Student: The target is holo-[acyl-carrier-protein] synthase from Buchnera aphidicola subsp. Acyrthosiphon pisum.

Target sequence: MSIIGIGIDFVEILRIKNIFLKYGDKFARKILSTEEWKKYILIDDSISFLAKKFVAKEAASKALGTGINHQITFNQLEFYKNKSGKPKLRFLKHALKKSKEIQCKSIHVSISDQKLYAYALVILEN

Starting antibody Fv, each chain numbered sequentially: VH: QITLKESGPTLVKPTQTLTLTCTFSGFSLTSSSERVSWIRQPPGKALEWLASINGLNVKEYNPSLKSRLTVTKDTSKNQVVLTMTNMDPVDTATYYCARQGTRLIRYWGQGTLVTVSS VL: DIQMTQSPSSLSTSVGDRVTITCRASQDINTLLAWYQQKPGKAPKLLIYDASKLQSGVASRFSGSGSGTDFTFTISSLQPEDVATYFCQQLETTLLTFGQGTKLEIK

Predicted structure:
Amino acid sequence: MSIIGIGIDFVEILRIKNIFLKYGDKFARKILSTEEWKKYILIDDSISFLAKKFVAKEAASKALGTGINHQITFNQLEFYKNKSGKPKLRFLKHALKKSKEIQCKSIHVSISDQKLYAYALVILEN
Amino acid sequence: QITLKESGPTLVKPTQTLTLTCTFSGFSLTSSSERVSWIRQPPGKALEWLASINGLNVKEYNPSLKSRLTVTKDTSKNQVVLTMTNMDPVDTATYYCARQGTRLIRYWGQGTLVTVSS
Amino acid sequence: DIQMTQSPSSLSTSVGDRVTITCRASQDINTLLAWYQQKPGKAPKLLIYDASKLQSGVASRFSGSGSGTDFTFTISSLQPEDVATYFCQQLETTLLTFGQGTKLEIK
């Protein structure tokens, strides 16, 4: 097995706050998958949730080698937690097609935040 | 333990401005994860959501009442204040403050009945 | 605005009976619906969220189901302490809207 993609990113939480003040749920709807939206509705801290999703999806798109564009959109990069609470990523639609083209078999994710920033690392292996 | 308590006048005359204070404990209103909302219930009628404010001063209002409502916070006092102008007898209701998540309301104050009459 | 319509508006049944209350949304809200219990003179208490998930500390005789626009709330065996008004709430939009309520009484 070898590494075929790496993405790292960070975002200032204040930037996400300012986007949310302007666009509200329109922003959340653009970046979240259907399953992530259900969790978003049920949580208390919407800005922290959105910041972690935003940065994780930026990192994932970098690992794919595409960035976010007209084909690879935020809502195609679905993050979830397994039973042990470990962050996981599944690709949907065009992002899934791209992951198969590069023969991605394993995905590793780390997401962290502190008061001012959220961080994410995504590693893809074949 | 999260608690909320409403305070303010129980009797208001038509056209007057209502000011209600929510005093809470068990959390601080300092980040986006803390949101306090105001909901009212006219006697025998459905709940009506009025307004909310979070720790980052993001405010939302019921569009049908927006011109009459102002919500503010005082973080140091653990208080949220609702102001509603031009009160009318149809505004007679029990007014609740509540700790709200993104949508879901898990913690409610006991409520305060406000009667609007001359 | 998403309007929530409940039926029936009132219901009178016997202890031990199965109670069913329905709620209809004016548009598709997926499973984004909550149910509250409100006893006379008290604030509402959350019972069910996400259409079917039981809030912590709530008795197992309460349940919910449905998706899209049609939702059902059930009490499997009515108890005397369940006399209350029950409301649904849609969770889809930031303008929170509630059903008009169903007043439940014992015969």
């Amino acid at each position: 097995m070898s590494i075929i993609g790496i993405g790292i990113d960070f975002v200032e939480i204040l930037r996400i706050k300012n986007i949310f003040l302007k666009y509200g749920d329109k922003f959340a709807r653009k970046i979240l998958s259907t399953e992530e939206w259900k969790k978003y509705i049920l949580i208390d801290d919407s800005i922290s949730f959105l910041a972690k999703k935003f940065v994780a999806k930026e990192a994932a798109s970098k690992a794919l080698g595409t960035g976010i564009n007209h084909q690879i959109t935020f809502n195609q990069l679905e993050f979830y937690k397994n039973k042990s609470g470990k962050p996981k990523l599944r690709f949907l639609k065009h992002a899934l097609k791209k992951s198969k083209e590069i023969q991605c078999k394993s995905i590793h994710v780390s997401i962290s935040d502190q008061k001012l920033y959220a961080y994410a690392l995504v590693i893809l292996e074949n | 333990q999260i608690t909320l308590k409403e305070s303010g006048p129980t009797l208001v005359k038509p056209t007057q401005t209502l000011t209600l204070t929510c005093t809470f404990s068990g959390f601080s209103l300092t980040s986006s994860s803390e949101r306090v909302s105001w909901i009212r219930q006219p006697p025998g009628k459905a709940l009506e959501w009025l307004a909310s404010i979070n720790g980052l001063n993001v405010k939302e209002y019921n569009p049908s009442l927006k011109s009459r409502l102002t919500v503010t916070k005082d973080t140091s006092k653990n208080q949220v204040v609702l102001t509603m102008t031009n009160m009318d007898p149809v505004d007679t209701a029990t007014y609740y403050c509540a700790r709200q998540g993104t949508r879901l309301i898990r913690y409610w104050g006991q409520g305060t009945l406000v009667t609007v009459s001359s | 605005d998403i309007q929530m319509t409940q039926s029936p508006s009132s219901l009178s049944t016997s202890v031990g009976d199965r109670v069913t209350i329905t709620c209809r949304a004016s548009q598709d809200i997926n499973t984004l619906l909550a149910w509250y219990q409100q006893k006379p003179g008290k604030a509402p208490k959350l019972l069910i969220y996400d259409a079917s998930k039981l809030q912590s500390g709530v008795a197992s005789r309460f349940s919910g189901s449905g998706s899209g626009t049609d939702f059902t709330f059930t009490i499997s065996s009515l108890q005397p302490e369940d006399v209350a008004t029950y409301f649904c709430q849609q969770l889809e939009t930031t303008l929170l809207t509630f059903g008009q309520g169903t007043k439940l009484e014992i015969k």

Tutor: Every structure and binding outcome here is computed, not measured.

Student: Would you expect VH G101->K with VL L32->M to loosen the binder's hold?

Tutor: No, the predicted hold is about unchanged. VH K101 forms a salt bridge with target D44, and VL M32 reaches target W37 as well as K38 and I41. However, VH T102 loses target Y40, possibly offsetting those gains. The start remains our reference.

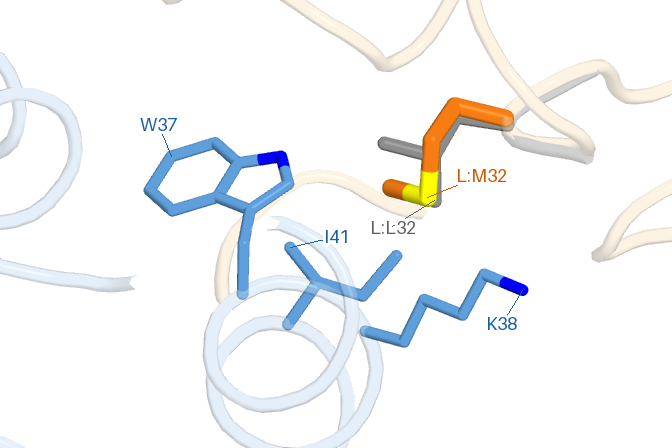
VL L32->M beside target W37, K38 and I41, with the old binder overlaid on the new pose (old side chain gray, new orange, target blue). Here and below, any dashes link polar atoms that lie close in one sampled model; the text counts only contacts that most of the models share.

Student: Is the VH S33->G variant predicted to be a stronger binder?

Tutor: Yes, stronger, and it becomes the reference. Serine rests against target D45, whereas glycine only grazes D44 through I47. The contacts don't explain the gain, though dropping the side chain may ease the fit against this loop.

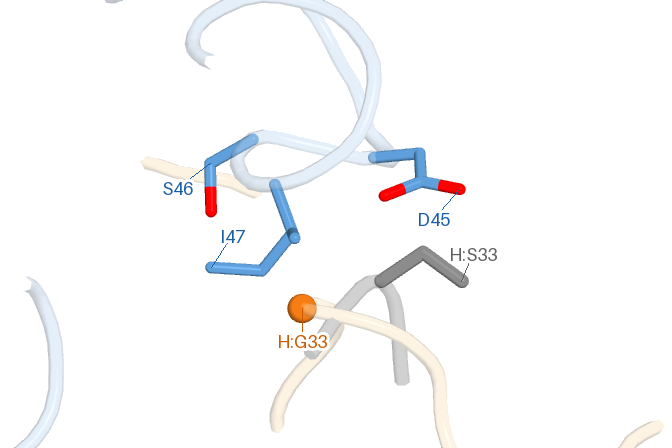
VH S33->G near target D45, S46 and I47, with the old binder overlaid.

Student: Do VH S31->M, G33->D and R103->L improve predicted recognition?

Tutor: No, it worsens slightly. The VH M31 backbone bonds to target K17, and VH D33 bonds to target S46 and I47 but brings negative charge near D45. VH L103 gives up arginine's salt bridge to target D25, which VH R35 picks up. No single mutation can be blamed.

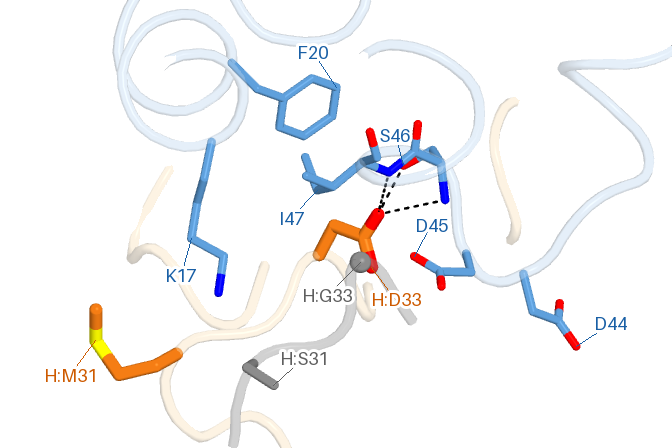
VH G33->D and S31->M with target K17, F20 and D44 through I47.

Student: Summarise the binding consequence of VH Q100->S and R103->V with VL T94->S.

Tutor: Greatly enhanced binding is predicted, making this the reference. VH V103 keeps contact with target I41 without the bridge to D25. The pose shifts, and VH S32 gains target F20 and hydrogen bonds to S46. VH 100 and VL 94 make little or no contact before or after. A compact hydrophobic residue may suit target I41, but the mutations aren't tested separately.

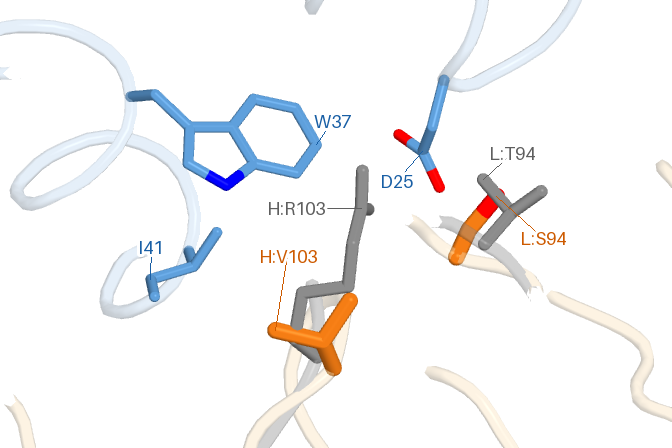
VH R103->V and VL T94->S with target D25, W37 and I41, the old binder overlaid.

Student: Is the variant with VH N54->F and E60->Y worth pursuing?

Tutor: No, it is predicted to bind worse. VH F54 leans on target F20, which asparagine only brushes, and VH Y60 replaces a like-charge approach to target D25 with a bond to its backbone. But VH S32 loses target F20 and S46, and VH E34 nears the acidic target D44, perhaps outweighing those gains.

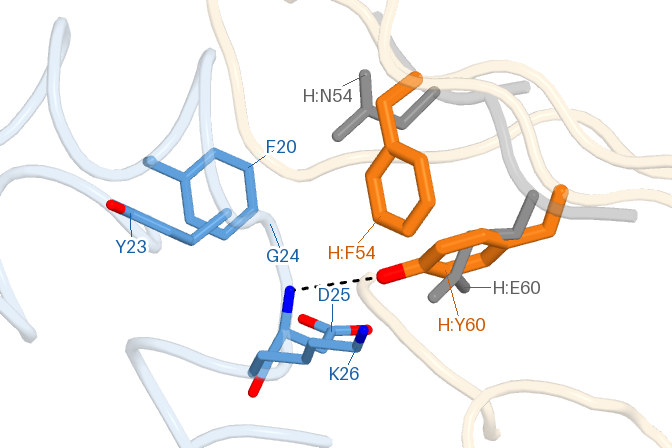
VH E60->Y and N54->F with target F20 and Y23 through K26.

Student: Would you expect VH G33->S, V58->I and S100->N to help engagement?

Tutor: No, modelled engagement seems unaffected, so the reference stays. Glycine's backbone bond to target D44 gives way to serine's bonds with I43, D44 and S46, while VH S32 loses its bond to the target S46 backbone. VH I58 keeps valine's partners, and VH 100 still has none. Extra hydrogen bonds need not mean a better design.

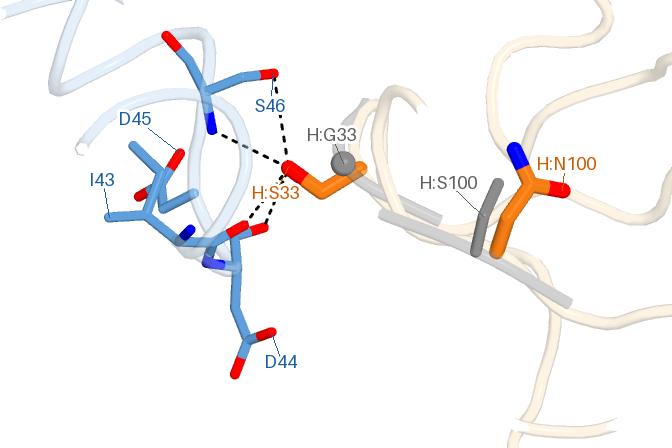
VH G33->S and S100->N with target I43 through S46.

Student: Would you expect VH V58->I alone to loosen the hold?

Tutor: Yes, the predicted hold loosens. Both side chains touch target F20 and L21, but VL E92 loses a backbone bond to target R29, and VH E34 approaches target D44. The extra bulk may nudge the binder, a cost the previous variant's other mutations might mask.

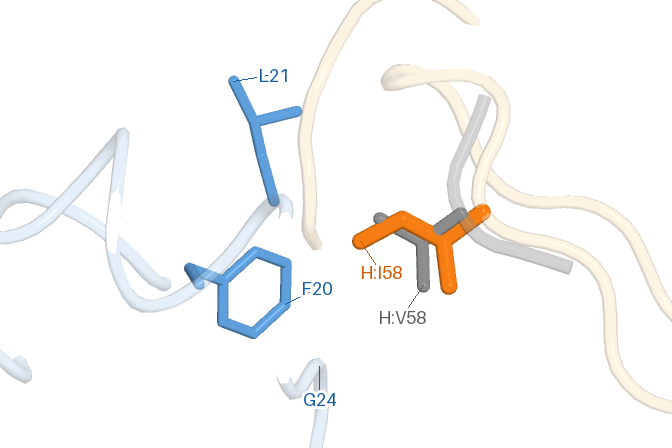
VH V58->I beside target F20, L21 and G24.

Student: Is the variant with VH G101->L and VL L95->Y a stronger binder in the predictions?

Tutor: Yes, stronger, and it is the new reference. Where glycine has no stable contact, VH L101 lies against target L42, I43 and D44, and VH V103 gains target W37. VL 95 makes no lasting contact either way. Leucine covering hydrophobic surface is the likelier cause, though it isn't isolated.

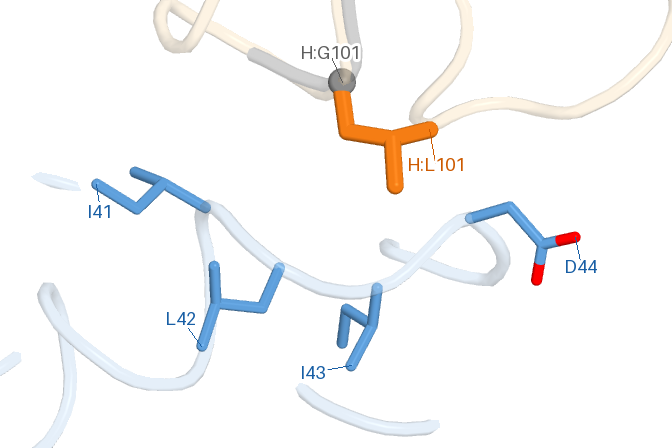
VH G101->L with target I41 through D44.

Student: Do VH E60->D and VL T31->E confer improved recognition?

Tutor: No, predicted recognition is about the same, and neither is kept. VH 60 goes from grazing target K26 to no stable contact. VL E31 turns a hydrogen bond with target K38 into a salt bridge, but sits near the acidic target E35, and VL D50 loses its own bridge to that lysine. It looks like an even trade.

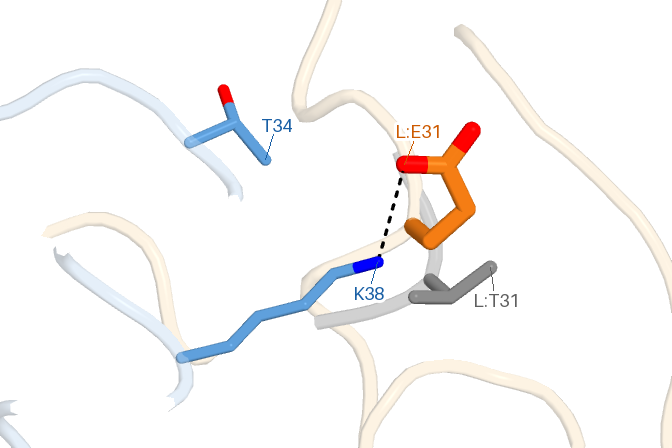
VL T31->E beside target T34 and K38.

Student: Summarise the binding consequence of VH S31->H.

Tutor: Essentially unaltered predicted binding, so serine stays. Either residue sits against target D44. A few contacts elsewhere lapse, including VH V58 with target F20, yet the larger ring seems tolerated.

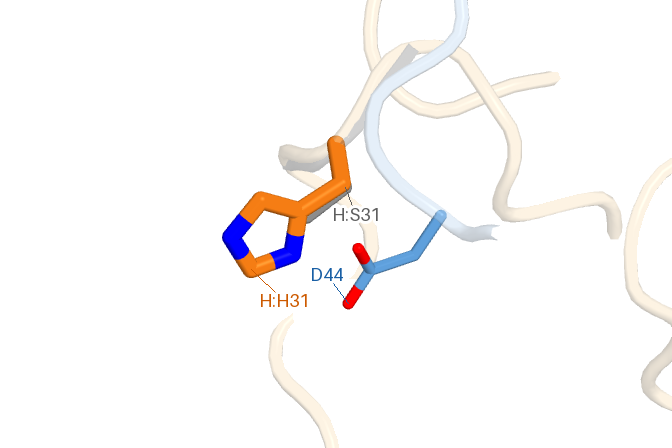
VH S31->H beside target D44.

Student: Is VH R35->N and T102->R with VL T31->Q worth pursuing?

Tutor: No, it is predicted to bind far worse. VH T102 nestles among target D25, W37, Y40 and I41. Arginine gives up the first two and bonds to target Y40, I43 and S46, while VH S32 and L56 lose target I47. VH 35 still grazes target D25, and VL 31 still bonds to target K38. The long arginine is therefore my suspect, though unproven.

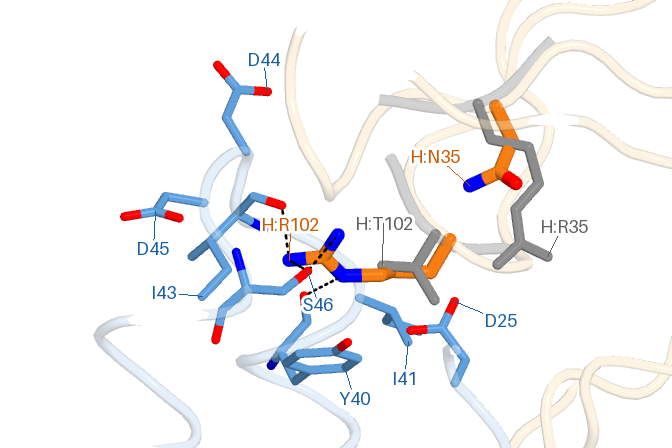
VH T102->R and R35->N with target D25, Y40, I41 and I43 through S46.

Student: Would you expect VH S32->R with VL D50->Q and L91->W to help engagement?

Tutor: No, they are expected to hinder it severely. VH R32 gains a salt bridge to target D45 but loses serine's bond to the S46 backbone. Neutral VL Q50 forfeits the bridge to target K38, which VL W91 now touches along with target I41. VH L101 also loses target I43 and D44. Both crowding and lost charge pairing may contribute.

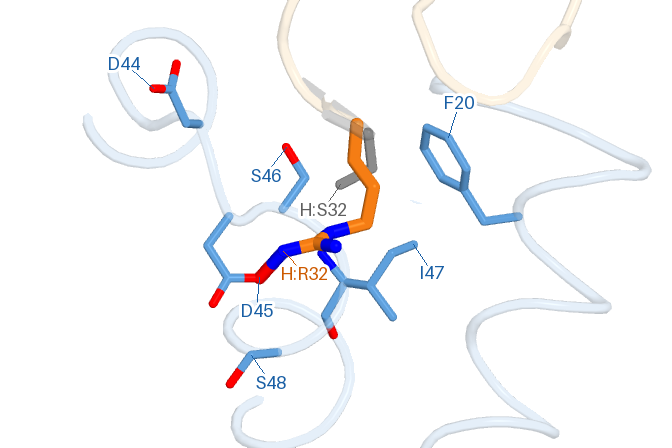
VH S32->R with target F20 and D44 through S48.

Student: Would you expect VL L91->V to loosen the hold?

Tutor: Yes, the modelled hold loosens. Valine keeps the backbone bond to target W37 and the contact with I41, but VH V103 loses both residues. Leucine's longer reach may support the neighbouring hydrophobic packing.

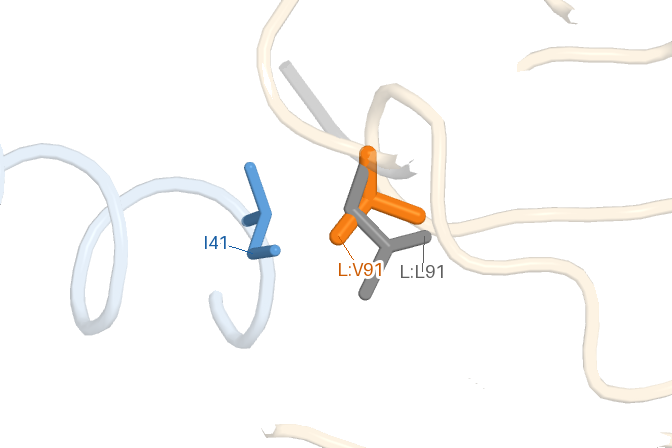
VL L91->V beside target I41.

Student: Is the variant with VH V58->I and V103->Y plus VL N30->Y a stronger binder?

Tutor: No, it is predicted to be weaker. VH Y103 bonds to target D25 and keeps W37 but loses I41, while VH T102 loses target D25, W37 and Y40. VL Y30 drops asparagine's bond to target K38. VH I58 retains target F20 and L21, but is unfavorable alone, so the tyrosines' share is uncertain.

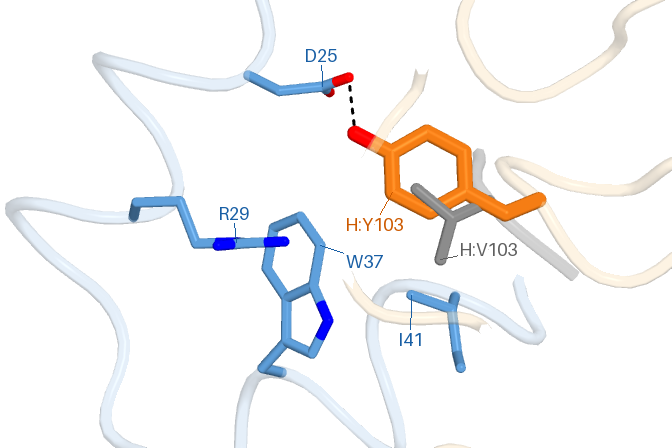
VH V103->Y with target D25, R29, W37 and I41.

Student: Which design ranks best overall?

Tutor: The one carrying VH S33->G, Q100->S, G101->L and R103->V with VL T94->S and L95->Y. It is predicted to bind far better than the start, with a confidently modelled interface.

Its sequence: VH: QITLKESGPTLVKPTQTLTLTCTFSGFSLTSSGERVSWIRQPPGKALEWLASINGLNVKEYNPSLKSRLTVTKDTSKNQVVLTMTNMDPVDTATYYCARSLTVLIRYWGQGTLVTVSS VL: DIQMTQSPSSLSTSVGDRVTITCRASQDINTLLAWYQQKPGKAPKLLIYDASKLQSGVASRFSGSGSGTDFTFTISSLQPEDVATYFCQQLETSYLTFGQGTKLEIK

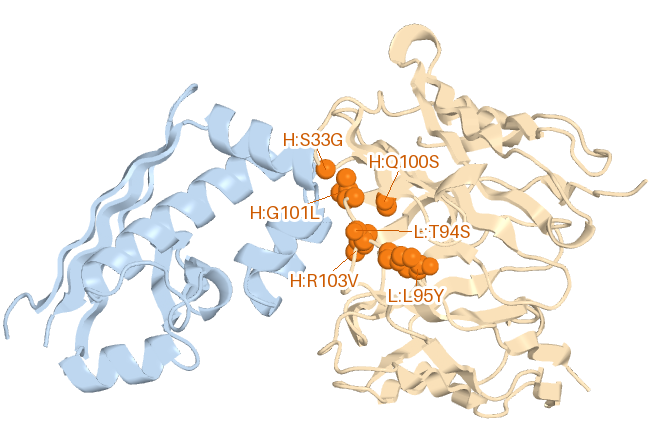
The final complex, target pale blue and binder pale orange, with side chains that differ from the start as orange spheres.

Student: What does this target want from a binder?

Tutor: The predictions favor modestly sized, mostly hydrophobic side chains against target W37 and Y40 through I43, supplied by VH L101, T102 and V103 with VL L32 and L91. VH L56 and V58 cover a second hydrophobic patch at target F20 and L21.

Beside target D44 through I47, they favor small residues, VH S32 and G33, that bond with the target's backbone or through their own. Target K38 takes polar and acidic partners in VL N30, T31 and D50, while target R29 pairs with VL E92.

They disfavor isoleucine at VH 58 and valine at VL 91, each tested alone. Less certainly, since these come in combinations, they argue against arginine at VH 32 or 102, aromatics at VH 54, 60 or 103, and removing the charge at VL 50. A new salt bridge or hydrogen bond often brings no predicted gain when existing contacts are lost with it.